A helical minibinder against a cupin domain

A tryptophan on a β-strand marks this site on the Cupin type-2 domain-containing protein, with phenylalanines and a tyrosine on other strands and loops around them. The binder is a 72-residue miniprotein with four helices. All structures and outcomes here are computed, with effects on binding predicted from modelled interfaces rather than measured.

Target sequence: MFEARGAHTFDYSLHQGSPTRMQFHFADSMAMPVAIQTWELEPGGYEGMHSHHGDGMAVEEFYLVLEGSAQMQVGQEHYELGAGDSVLAPAEVEHDLRNTGDGVLRVLVVWGEAGSKDFSGFGSLAASLAARAEGTDGTRG

Starting binder: GRPLTPKEKREKAILEILLEDFKGSPEVKEYLEELKERFEEAAARNTIVILYLGYRDTGDKGYLEAFVKSRR

In silico complex, binder last:
Amino acid sequence: MFEARGAHTFDYSLHQGSPTRMQFHFADSMAMPVAIQTWELEPGGYEGMHSHHGDGMAVEEFYLVLEGSAQMQVGQEHYELGAGDSVLAPAEVEHDLRNTGDGVLRVLVVWGEAGSKDFSGFGSLAASLAARAEGTDGTRG
Amino acid sequence: GRPLTPKEKREKAILEILLEDFKGSPEVKEYLEELKERFEEAAARNTIVILYLGYRDTGDKGYLEAFVKSRR
């Protein structure tokens, strides 16, 4: 299956923020338990401070800047983001995305209900975990 | 048919909430009925949950209305 950039795009103001142009990738065709979206925000645009509190359905959001410059507040933390940078907004933590550049901000957003999957059989995961352990193991005394 | 799993029962209950809340929105209701016809597909069940979560977290029927319009 294929969707071109801009296919099925709609404008919506999330959480009383500025208008955001959204592409909801494969919305009715993807069996993964997440939403995959591309957002475009005009200069000075913002999502609006919010959290995903619920009815026992905890949601987390992943943001990756594709183009432009952003600031993201996650709880008490503020992150300055450029292309290739990513932020995780944990379930129920307040967050807000803001375009701090002078051009359009494009962001890949992946969100959904938190769940568990066993990836321990993936060799790439094992290598990544080993690399993380080696990075912390050198900090003695 | 086979009995629904606990996960599918939850997804069916979510669909019924959406159908009730959007019964006054003909285009959204029609789209939700299409998802209902496809309920055996994991993609349809995933879409039901994701649309519900977007609706819950915005508190706004306009979210689904904008989404459905984009699928035309």

At the outset, binder helix 3 runs from the target's A27–V34 loop past W111 to H52 and M57, while helix 4 covers the target's H8, F10 and Y12. Each design makes replacements in the template, the best binder so far, and is compared with it.

1. A42→P, N46→R and T47→L in helix 3, with Y63→F in helix 4, are favored by the calculation. Binder N46 hydrogen-bonds to the backbone of target M30 and M32; the longer arginine also reaches that of A27 and V34. L47 trades threonine's bond to target A27 for nonpolar contact with F24. F63 likewise gives up a bond to target Q37 and meets F10 as well as Y12. P42, like the alanine, only grazes target A31. No replacement can be credited alone, and all four enter the template.

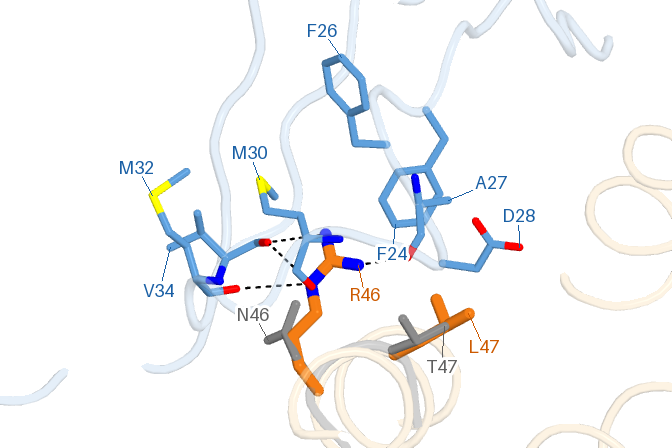
N46→R and T47→L near target F24, A27, D28, M30, M32 and V34, with old side chains gray, new ones orange and target residues blue. Here and below, any dashes link polar atoms that lie close in one sampled model; the text counts only contacts that most of the models share.

2. The calculation strongly disfavors R38→K, R46→Y, Y52→F and F67→L. It finds no reliable placement for the binder, so only the old contacts can guide us. R38 in helix 2 and R46 bond to the target's loop backbone, Y52 in helix 3 bonds to target D55, and F67 in helix 4 rests against target F10, F24 and A27. Which disturbance matters most is unclear.

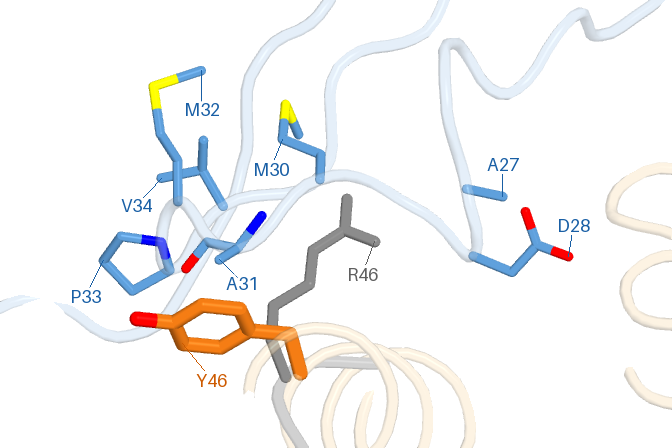
R46→Y, with the variant laid onto the template's pose, beside target A27, D28 and M30–V34.

3. L47→K, R56→Y, F63→Q and R71→H are heavily disfavored together, and the complex cannot be modelled with confidence. Binder positions 47 and 63 would bring charged or polar groups to the target's F24 and F10, a plausible cost. Tyrosine cannot keep the salt bridge from R56 in helix 3 to target D55, and histidine shortens the helix 4 side chain lying against target H8.

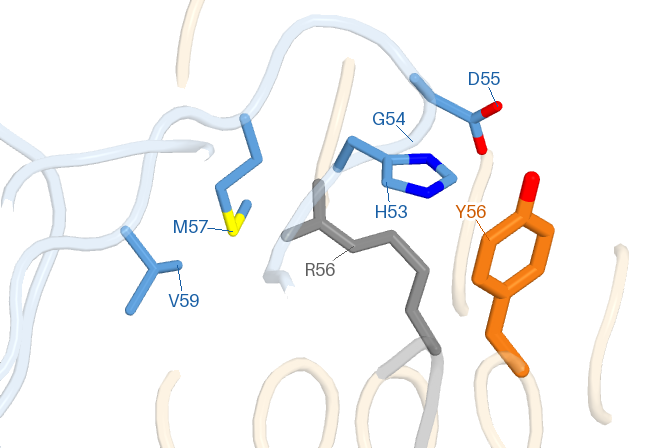
R56→Y beside target H53, G54, D55, M57 and V59.

4. With D57→G, D60→E, F63→N and F67→G, the calculation turns sharply against the design. In helix 3, G57 loses aspartate's hydrogen bond to target H52. E60, in the following loop, leaves target Y12 for the backbone of H15. N63 stays by target Y12 but abandons F10, and G67 makes no lasting contact. Stripping both rings from helix 4 is a likely cause, though glycines may also loosen the helices.

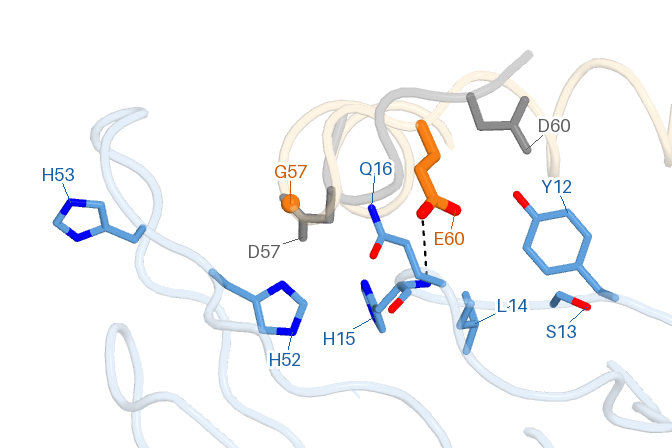
D57→G and D60→E near target Y12, L14, H15 and H52.

5. The combination R46→M, D57→S, G62→L and F67→L is strongly disfavored and yields no trustworthy complex. Methionine lacks the donors that arginine offers the target's loop backbone. Serine shortens the side chain facing target H52, L62 adds bulk to helix 4 where glycine skims target Y12, and L67 removes a ring beside target F10 and F24. These effects cannot be separated.

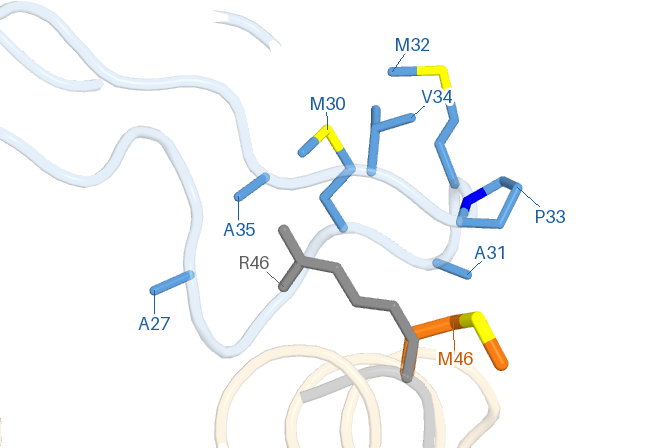
R46→M beside target A27 and M30–A35.

6. L47→H with I50→Y is disfavored by the calculation. In helix 3, Y50 keeps isoleucine's contacts with target F24, V34, A35 and W111, adds P33 and G112, and bonds to the P33 backbone. H47 bonds to the backbone of target A27 but loses F24. Meanwhile binder A66 and S70 lose contacts with target F10 and H8, so the larger ring may be accommodated at the expense of helix 4.

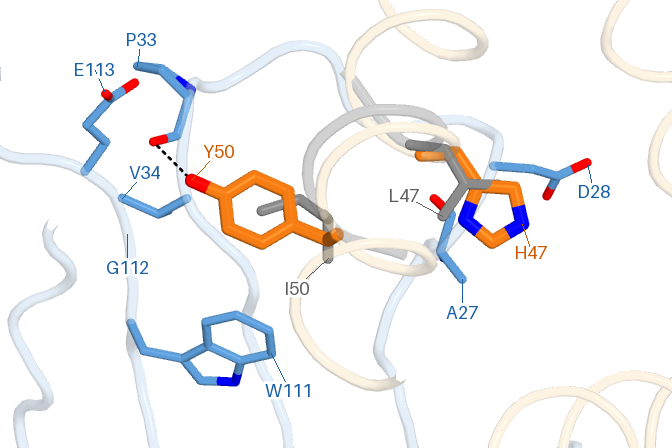
I50→Y and L47→H among target A27, D28, P33, V34 and W111.

7. A43→I and L47→I are disfavored by a wide margin, with no dependable binding arrangement. In the template, A43 in helix 3 sits against target S29, and L47 reaches F24, A27 and D28. Isoleucine branches close to the main chain, which could crowd the target loop at either position.

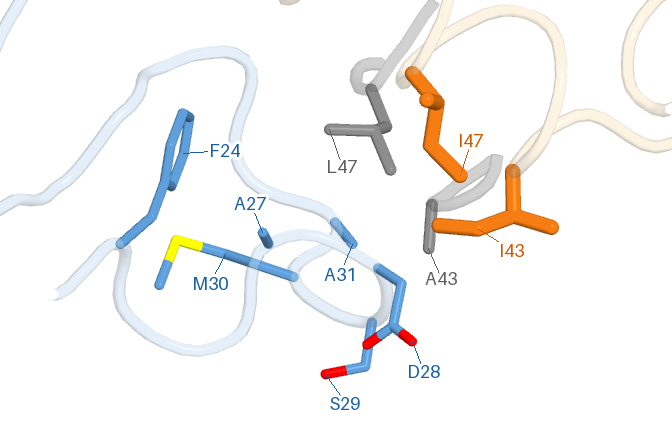
A43→I and L47→I facing target F24 and A27–A31.

8. R38→K alone leaves the calculation essentially indifferent. Arginine's hydrogen bond to the backbone of target D28 disappears, and lysine finds no steady partner. That bond seems dispensable in this template, and the lysine alone is unlikely to explain design 2. The template keeps R38.

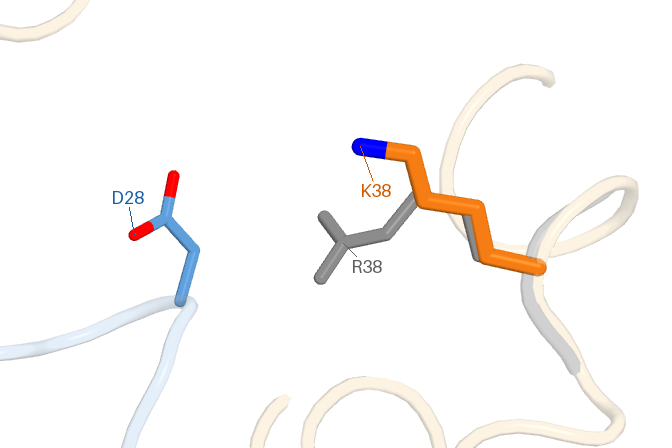
R38→K beside target D28.

9. A43→P, R46→N, R56→K and F63→Y come out about level with the template. P43 extends alanine's contact with target S29 to M30 and A31. N46 bonds only to the backbone of target A31, K56 loses the salt bridge to target D55, and Y63 still covers target F10 and Y12. Gains may offset losses, but evidently neither arginine is indispensable in this combination. Nothing is carried forward.

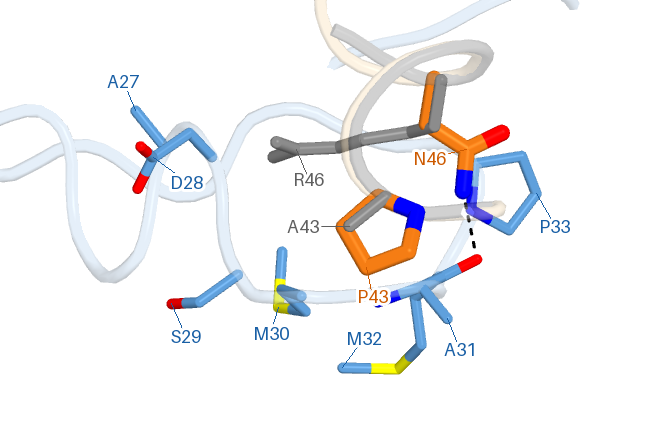
R46→N and A43→P along target A27–P33.

10. The calculation favors D57→S by itself. Serine remains against target H52 without aspartate's hydrogen bond, and binder L53 gains contact with target G112 and E113. The contacts give no clear reason, although shedding a negative charge near the target's acidic D55 and E113 might help. Design 5 probably suffered from its other replacements. S57 joins the template.

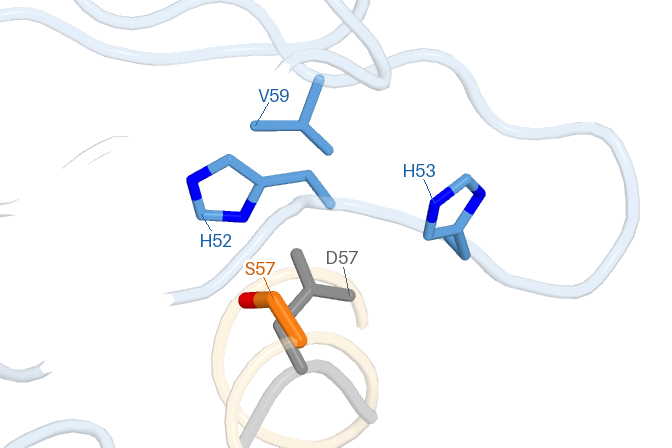
D57→S near target H52, H53 and V59.

11. A43→F, L47→V, Y52→K and L53→M, all in helix 3, are strongly disfavored, leaving the binder's position uncertain. Phenylalanine is bulky for the spot against target S29, and valine may fall short of target F24. Binder Y52 and L53 both lie against target M57, with L53 also reaching V59, G112 and E113; their replacements put flexible chains at that patch. Any of these could contribute.

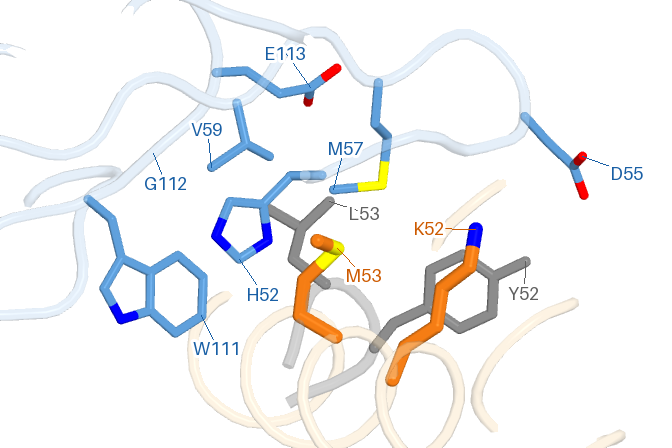
L53→M and Y52→K near target H52, D55, M57, V59 and W111.

12. A43→P paired with G54→T is favored by the calculation. As in design 9, the compact proline ring meets target S29, M30 and A31, and near the start of helix 3 it should be easy to accommodate. T54, like glycine, only brushes target W111. Binder R38 gains a salt bridge to target D28 and L53 gains contact with W111, while binder R10 loses its salt bridge to target E113. Proline makes the more visible contribution, but it is never tested alone. Both replacements enter the template.

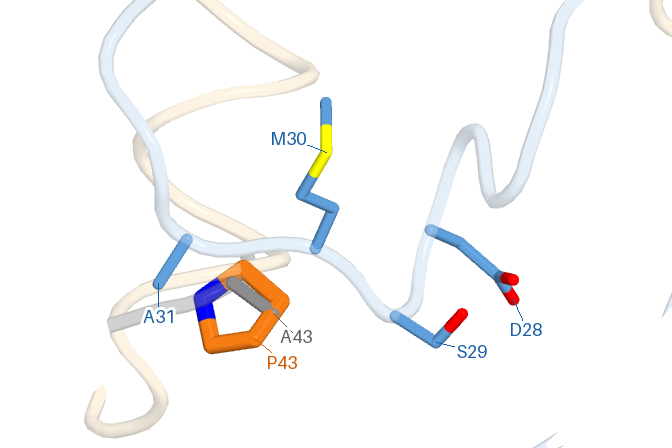
A43→P against target D28, S29, M30 and A31.

13. T58→V makes no appreciable difference to the calculation. At the end of helix 3, threonine both touches target Y12 and hydrogen-bonds to it, whereas the similarly shaped valine keeps only the touch. The hydroxyl appears to add little, and the template retains T58.

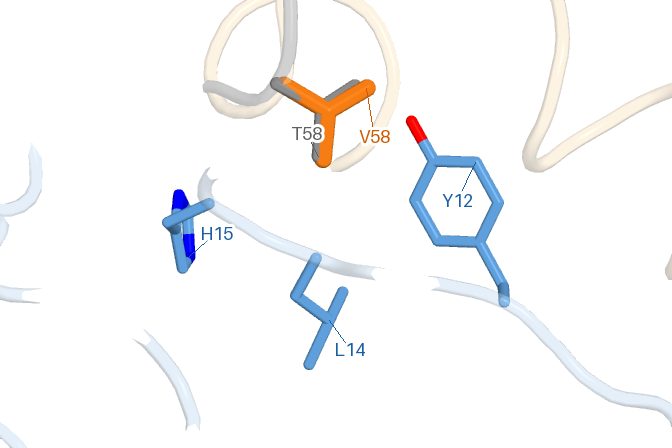
T58→V beside target Y12, L14 and H15.

14. The single replacement P43→L is strongly disfavored. Leucine still meets target S29 and A31 but loses M30, and binder R38 loses both its hydrogen bond and its salt bridge to target D28. Since design 8 tolerates losing the R38 hydrogen bond, a poor fit at position 43 is the likelier cause. That would agree with the isoleucine and phenylalanine designs, although those carry other replacements.

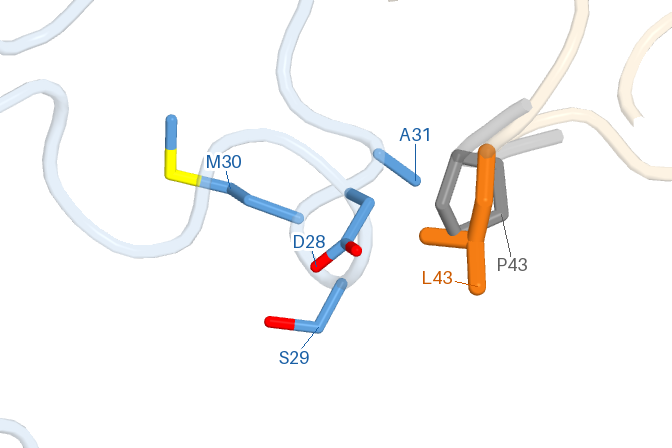
P43→L against target D28–A31.

15. The calculation disfavors F63→T. Threonine stays beside target Y12 but no longer reaches F10. A ring spanning both target aromatics seems to be what helps, consistent with tyrosine being tolerated here and with the poor showing of the designs containing glutamine or asparagine.

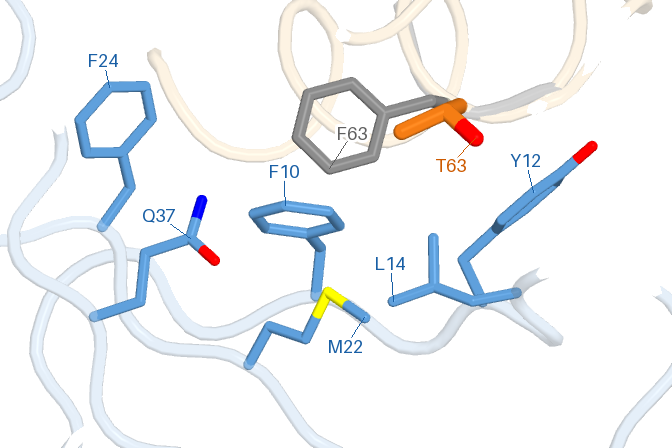
F63→T near target F10, Y12, F24 and Q37.

16. T58→W together with F67→L is disfavored. W58 gives up the hydrogen bond to target Y12 and adds contact with L14, while L67 keeps target F10 and F24 but loses A27. Design 13 suggests that the missing bond costs little, leaving tryptophan's bulk or leucine's reduced coverage as possible causes.

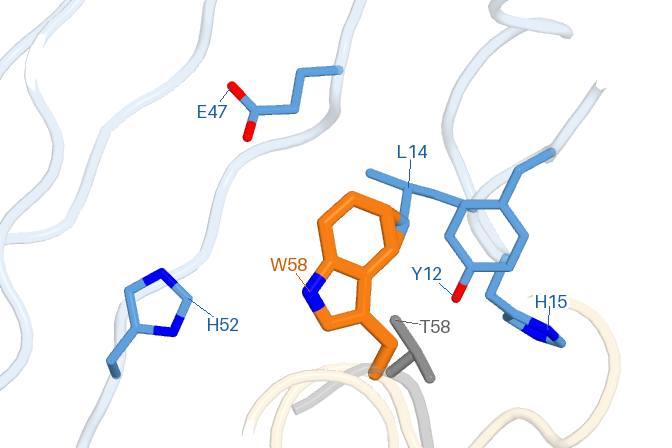
T58→W near target Y12, L14, H15 and H52.

17. For Y52→K with G62→I, the verdict is strongly unfavorable, and no convincing complex emerges. In this template binder Y52 lies against target D55, so lysine might seem a natural partner, but any attraction fails to rescue the pair. Losing the ring may hurt, or isoleucine may crowd the spot where G62 passes target Y12.

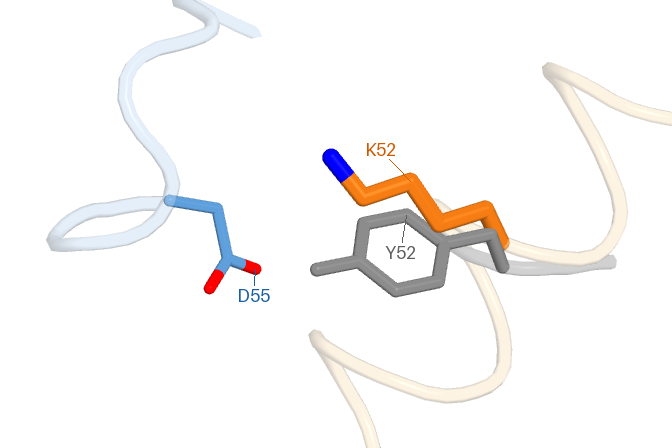
Y52→K beside target D55.

18. R46→W on its own is heavily disfavored by the calculation. Tryptophan leans against target A31 and P33 but makes none of arginine's hydrogen bonds to the backbone of A27, M30, M32 and V34. This loop seems to suit a flexible or compact polar donor, such as arginine or asparagine, far better than a large rigid ring.

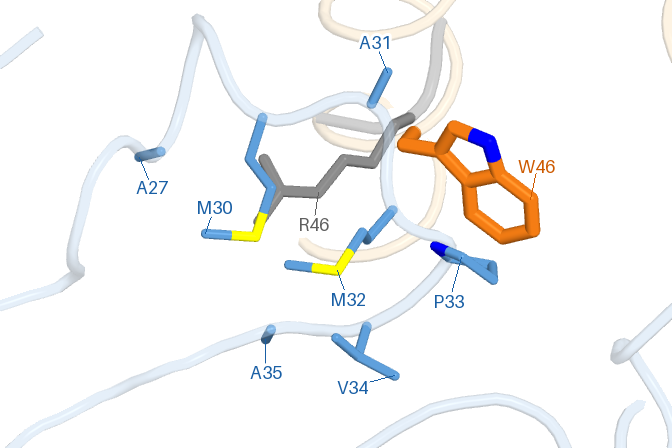
R46→W beside target A27 and M30–A35.

19. The calculation strongly disfavors R46→W, Y52→K, S57→N and F67→T, and cannot settle on a binding mode. W46 is already costly alone. In addition, K52 removes the ring beside target D55, N57 enlarges a side chain that only skirts target H15 and H52, and T67 is probably too small to span target F10, F24 and A27.

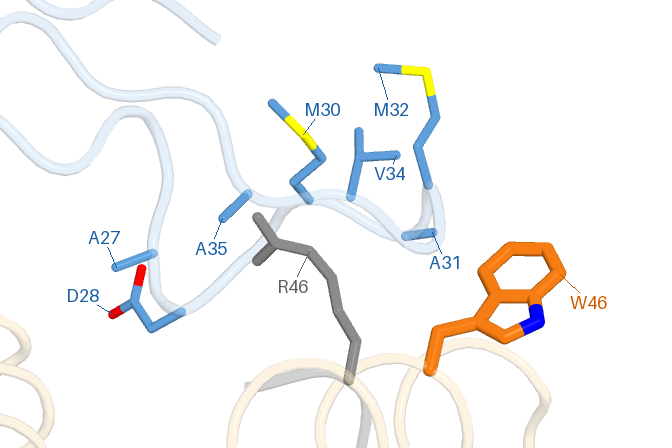
R46→W near target A27, D28, M30, M32 and V34.

The best binder overall is design 12, which carries A42→P, A43→P, N46→R, T47→L, G54→T, D57→S and Y63→F. The calculation strongly favors it over the start and models its interface with confidence.

Final binder: GRPLTPKEKREKAILEILLEDFKGSPEVKEYLEELKERFEEPPARRLIVILYLTYRSTGDKGFLEAFVKSRR

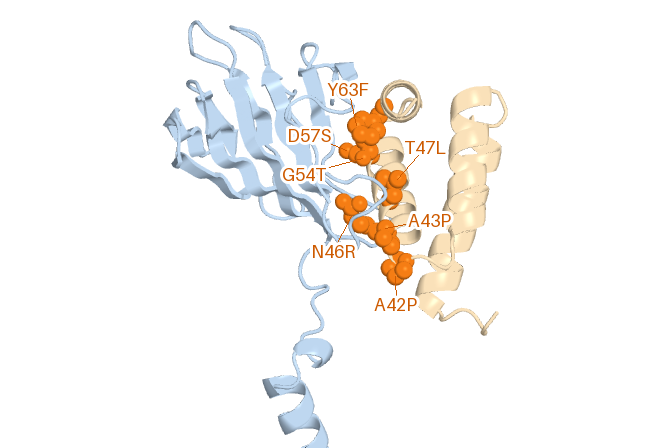
The whole final complex, with the target pale blue, the binder pale orange and the side chains that differ from the start as orange spheres.

Against the target's A27–V34 loop, the predictions favor a compact residue at binder position 43, with proline in the best design, and a polar donor at 46, where arginine reaches along the backbone. Leucine at 43 and tryptophan at 46 are each strongly disfavored alone.

Over the target's F10, Y12, F24 and W111, they favor a nonpolar face made of binder L47, I50, L53, F63 and F67. The case for a ring is clearest at 63, while the other positions are varied only in combination. Binder S70 and R71 complete this face at target H8 and D28, and R56 pairs with target D55.

Near target H52, the predictions prefer serine to aspartate at binder position 57, while lysine at 38 and valine at 58 are tolerated. They argue against shrinking the helix 4 rings and, less directly, against polar groups at 47 or bulk at 62. An added hydrogen bond or a larger side chain is no assurance of better predicted binding.